Q: What surface does this 91-residue minibinder cover on its target, the UPF0237 protein LFW28022_02133?

Target: MPKDLVFITVIGKDQKGIIARLSNAVFRHNINIEDLNQKVMEGYFVMTMLADMAESKASISDLKKEFAEIEKQMDLKIQVQHENIFKAMHRV

Starting binder: MNKKEIKKLIDNFHRQARGGAGPRIWLKTAKRIFEELAKALEDKDDKQIAKVLVKIVEEHQANVDTTSAKSLYKAKVILFNSSLILLDEVN

A: Mostly the face of a beta sheet, with nonpolar side chains bordered by charged ones, plus a neighboring helix. Binder helices 3 and 4 supply most of the contacts. All structures and binding effects here are computed estimates that only experiments could confirm.

Q: With the start as our baseline, is D45->E plus L53->F better, worse or equivalent?

A: Equivalent, by prediction. On helix 3, E45 preserves the salt bridge to target K13 and hydrogen bond to target Y44. The larger F53 reaches target I11 as well as V46, without net benefit. Only improvements are carried forward, so the baseline stays.

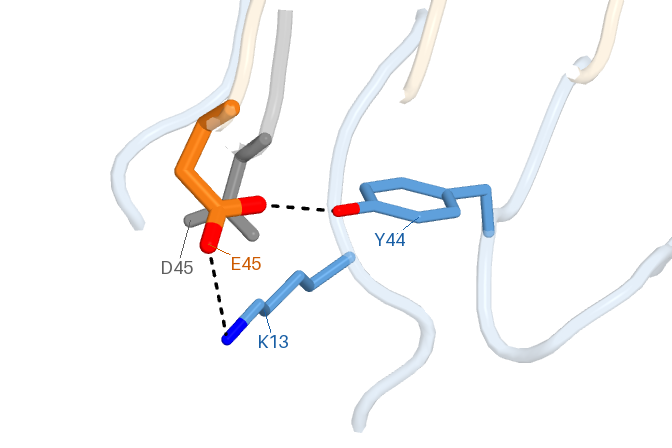
D45->E beside target K13 and Y44, with the old side chain gray, the new one orange and target residues blue. Only one of the repeated predictions is pictured each time, with dashes for its possible hydrogen bonds; the description keeps to bonds found in a majority of the models.

Q: Would D45->L, L84->E and E89->R make a poorer binder?

A: Yes, a poorer one is predicted. L45 loses the polar bonds to target K13 and Y44, and R89 brings positive charge near target K77. These costs may outweigh E84's new hydrogen bond to target Q81.

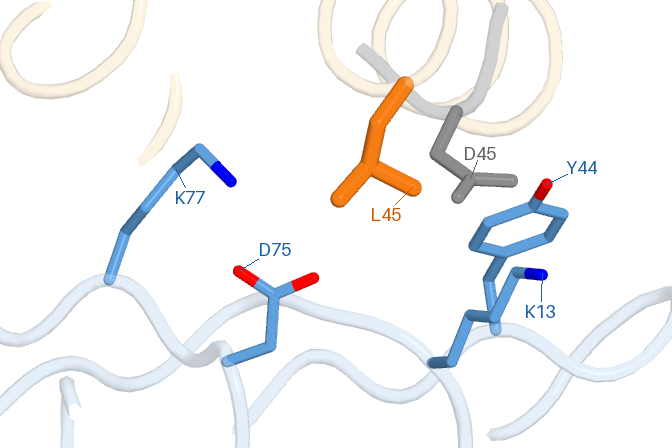
D45->L near target K13 and Y44.

Q: What is expected of F80->G with E89->Q?

A: Binding is likely comparable to the baseline. On helix 4, glycine gives up most contact with target F86, while Q89 still rests against target K77. The binder's ring at 80 seems dispensable here.

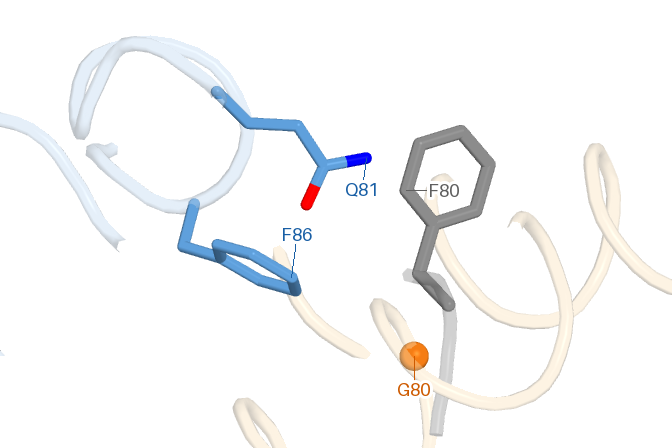
F80->G near target Q81 and F86.

Q: What happens to affinity with G20->I, I56->M and E59->W?

A: Predicted affinity falls sharply. Helix 3 loses both I56's contact with target K39 and M41 and E59's salt bridge to that lysine. Binder loop position 20 has no stable contact either way. The helix losses are a plausible cause, though no mutation is isolated.

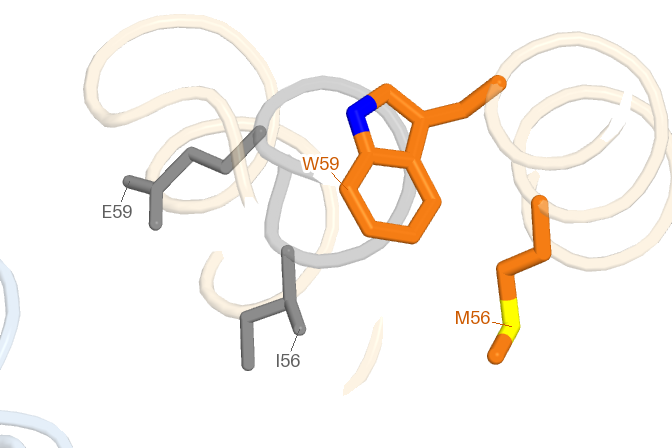
I56->M and E59->W, with the old binder overlaid on the new pose.

Q: Evaluate K76->Y: better, worse or equivalent?

A: A better binder is predicted, and it becomes the baseline. The lysine on helix 4 lies against target M89, whereas tyrosine meets target F86, suggesting a favorable pairing of aromatic rings. Binder I78 also gains contact with target V46 and M47.

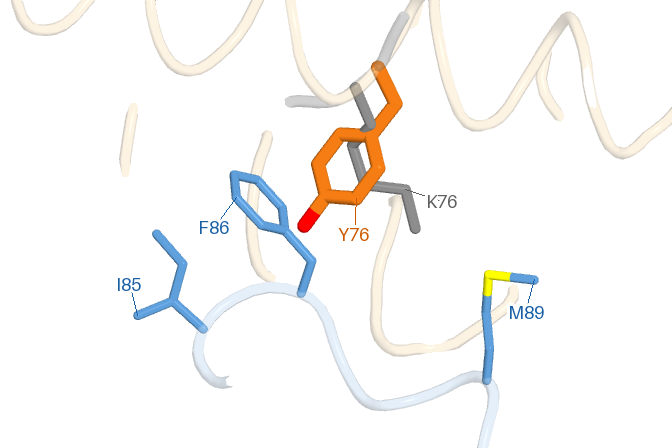
K76->Y near target I85, F86 and M89.

Q: Suppose L53->N is added. Does binding suffer?

A: Yes, in the prediction. Leucine sits against target V46, which asparagine hardly reaches. A polar amide is probably a poor partner for that nonpolar side chain.

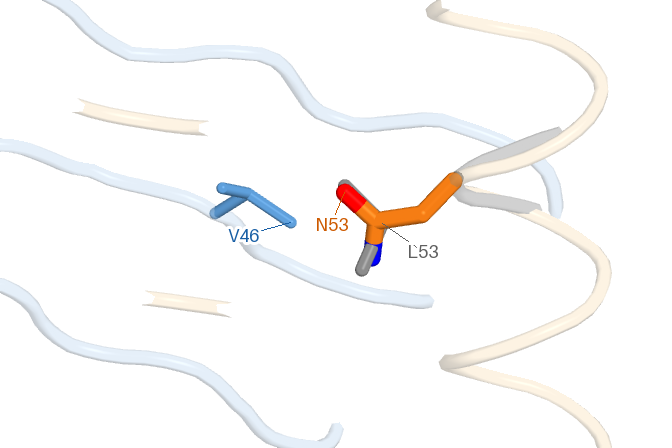
L53->N beside target V46.

Q: What is the expected outcome of I49->L with N81->L?

A: Likely improved, and both are kept. L49 stays against target I11 and Y44. Binder position 81 gives up its hydrogen bond to target T9, but leucine still touches that residue and adds target F7, Q81 and F86. Broader nonpolar contact may explain the gain, though this round cannot separate the mutations.

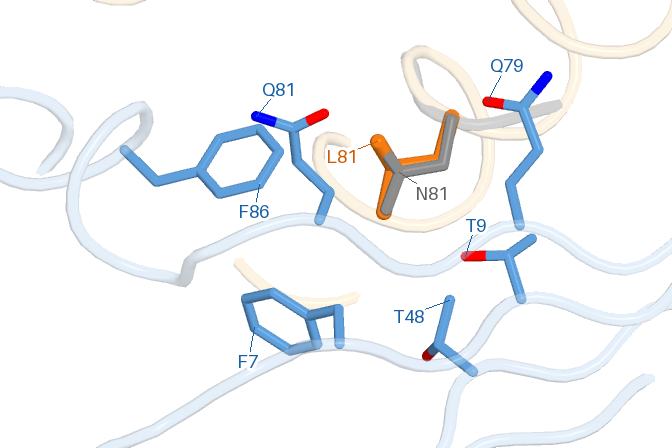
N81->L among target F7, T9, Q81 and F86.

Q: How does affinity respond to S82->E?

A: Computed affinity holds steady. Both side chains only graze target T9, I11 and V46, so the charge may escape burial. The baseline keeps serine.

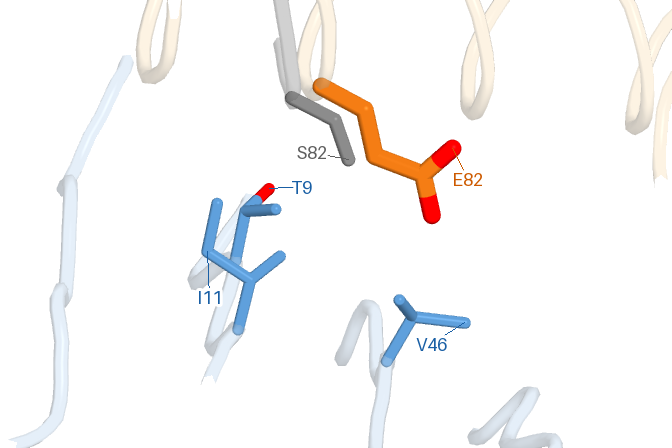
S82->E near target T9, I11 and V46.

Q: How do E59->Y, Y73->N and Y76->I rate together?

A: Equivalent, as modelled. The binder loses its salt bridge to target K39, and its positions 73 and 76 let go of target F86. The contacts do not explain why this is tolerated.

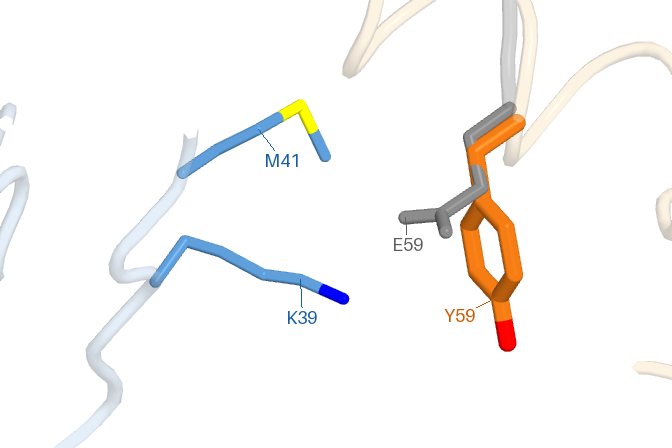
E59->Y near target K39 and M41.

Q: Would Q48->K with I78->T weaken the binder?

A: No, it is predicted to be about as good. K48 keeps contact with target Y44. T78 exchanges isoleucine's contacts around target V46 for a hydrogen bond to target T48, perhaps an even trade. Neither is kept.

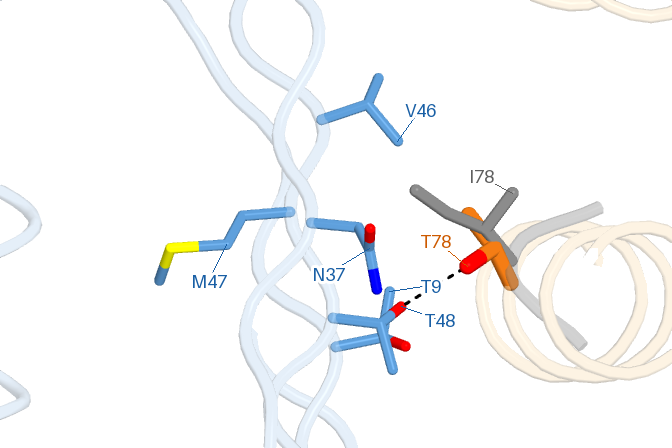
I78->T near target N37, V46, M47 and T48.

Q: What should we expect from F80->R with L81->A?

A: Binding is likely impaired. A81 touches only target T9, losing F7, Q81 and F86, while R80 keeps target F86 but loses target I85. Since glycine at 80 is tolerated in an earlier round, shrinking L81 is the likelier cause.

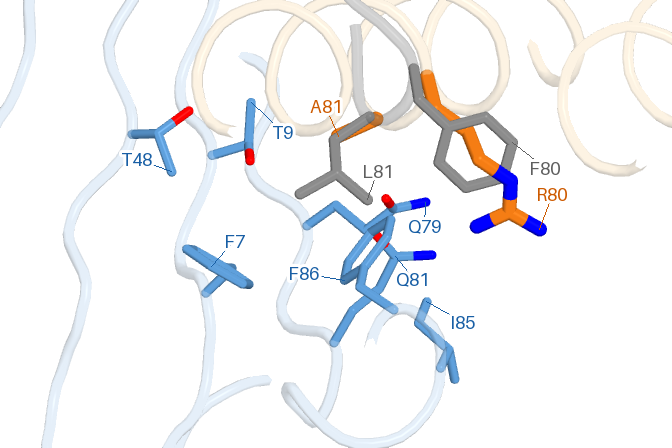
L81->A and F80->R near target F7, T9, I85 and F86.

Q: What do L53->V and E89->L do to affinity?

A: Modelled affinity falls. Binder position 53 only skims target V46 before and after, and 89 stays against target K77, so the contacts offer little explanation. A shorter side chain at 53 or the lost negative charge near the lysine could contribute.

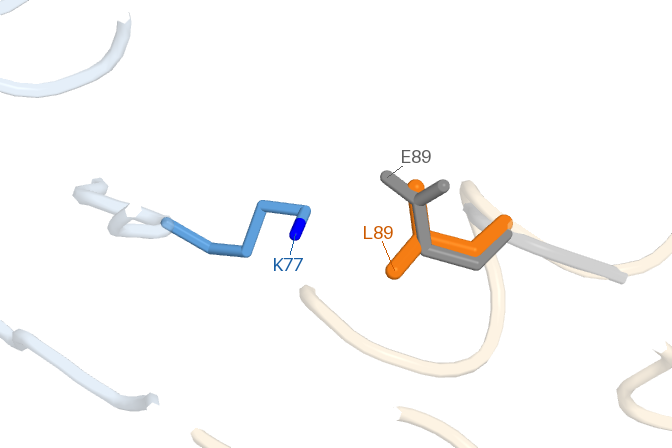
E89->L beside target K77.

Q: Is I56->E with L84->N better, worse or equivalent?

A: Worse, by prediction, even though E56 forms a salt bridge with target K39. It also lies against target M41, where shielding a charge from water may cost more than the bridge returns. N84 merely brushes target Q79.

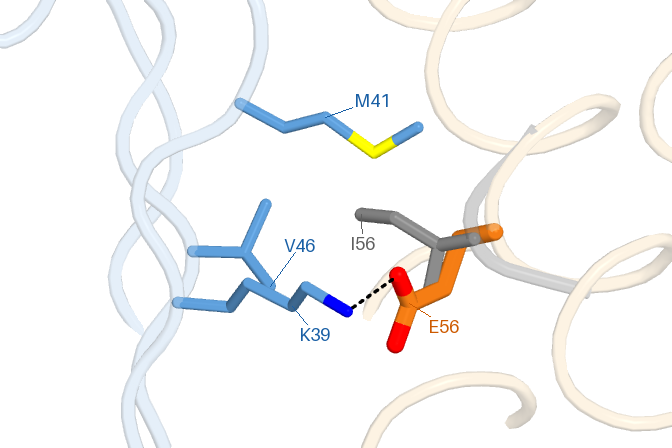
I56->E near target K39, M41 and V46.

Q: Suppose K55->R, F80->Y and S82->R are present. Is the binder poorer?

A: Yes, as computed. R55 still pairs with target E42, and Y80 still meets target F86. R82 gains a hydrogen bond to target N37 and contact with V46, but binder I78 and L81 lose some sheet contacts. The long arginine may be crowding its neighbors.

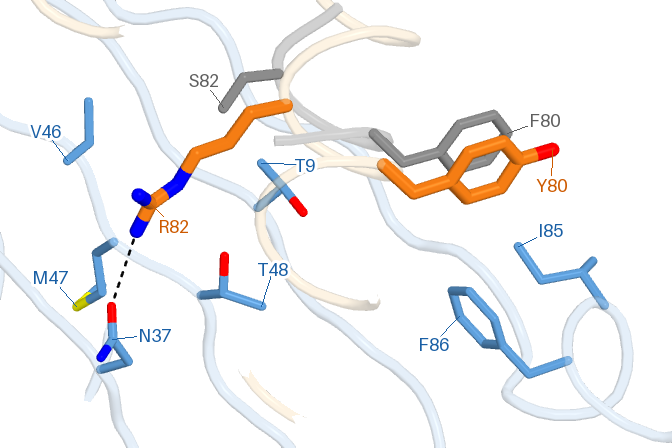
S82->R and F80->Y near target N37, V46, I85 and F86.

Q: What is the forecast for G22->S, K74->R and I78->T?

A: Likely improved, and all three join the baseline. R74 retains the salt bridge to target D35 and adds contact with target F7. T78 again hydrogen bonds to target T48, while S22, in a binder loop, makes no lasting contact. T78 brings no gain alongside K48 earlier, so the benefit may depend on its companions.

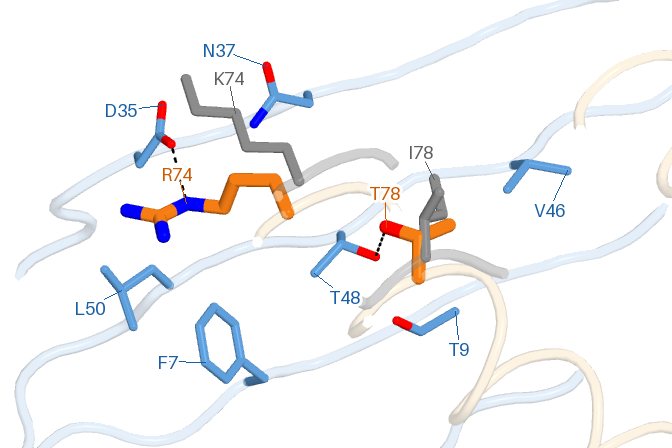
I78->T and K74->R near target F7, D35 and T48.

Q: Where does affinity go with I56->L and R74->K?

A: It is predicted to hold steady, so the baseline stays. L56 sits more loosely against target K39, M41 and V46. K74 loses target F7 but keeps the bridge to D35, which suggests that arginine's extra contact alone does not explain the previous round.

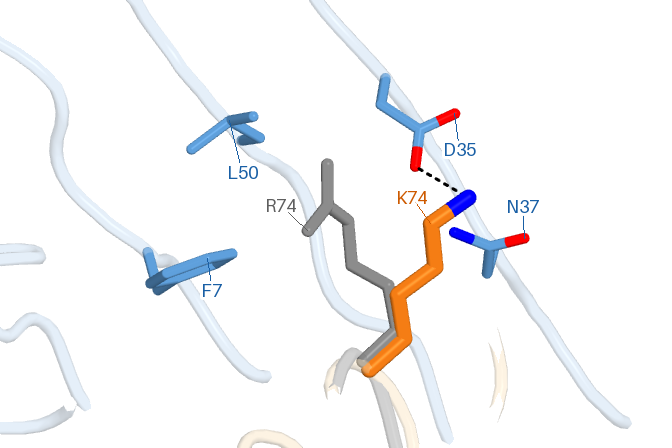
R74->K near target F7 and D35.

Q: How do you evaluate Q48->W, V52->D and L53->Y?

A: Far worse in the prediction, with no reliable bound arrangement from which to read new contacts. In the baseline, Q48 hydrogen bonds to target E42, and V52 nestles among target M41, E42 and Y44. Aspartate there might repel E42, and two large rings might crowd the interface.

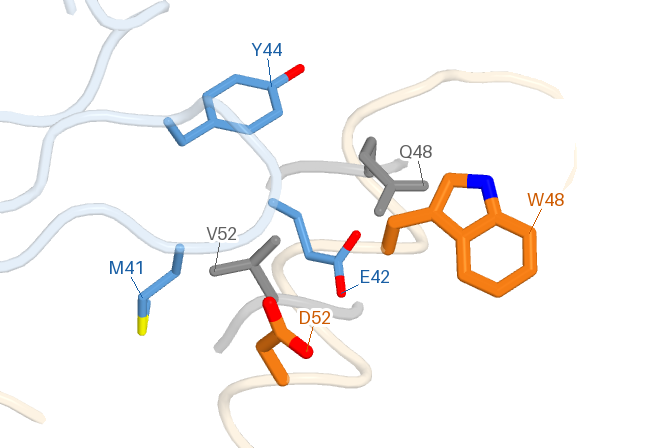
V52->D and Q48->W with target M41, E42 and Y44.

Q: Which design ranks best overall?

A: The one carrying G22->S, I49->L, K74->R, K76->Y, I78->T and N81->L. It is predicted to bind far better than the start, with a confidently modelled interface.

Final binder: MNKKEIKKLIDNFHRQARGGASPRIWLKTAKRIFEELAKALEDKDDKQLAKVLVKIVEEHQANVDTTSAKSLYRAYVTLFLSSLILLDEVN

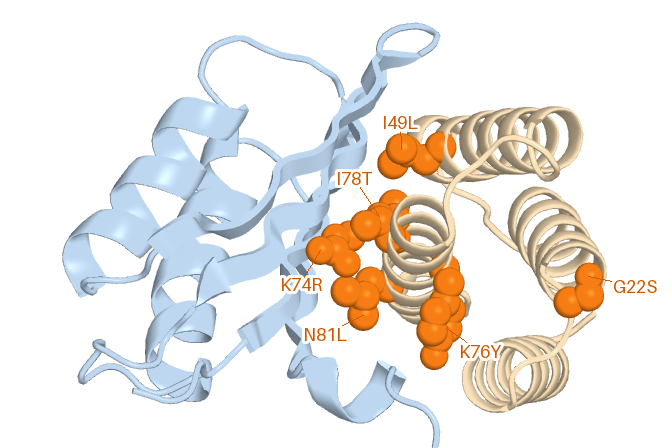
The final complex, with the target pale blue, the binder pale orange and side chains that differ from the start as orange spheres.

Q: What does this target want from a binder?

A: The predictions favor nonpolar coverage of the sheet and of target F86. On binder helix 4, that means leucine at 81, supported by V77 and I85. Tyrosine beats lysine at 76, although isoleucine is tolerated in combination, and 78 accepts threonine or isoleucine. On helix 3, they favor branched nonpolar side chains at 49, 52 and 56, and a sizable nonpolar one at 53.

Around the edge, the best design pairs binder D45, D46, K55, E59 and R74 with target K13, K77, E42, K39 and D35, respectively, though the bridge at 59 can be spared.

The clearest thing to avoid is asparagine at binder position 53. Combined mutations also argue, less directly, against acids at 52 or 56, alanine at 81, arginine at 82 and positive charge facing target K77.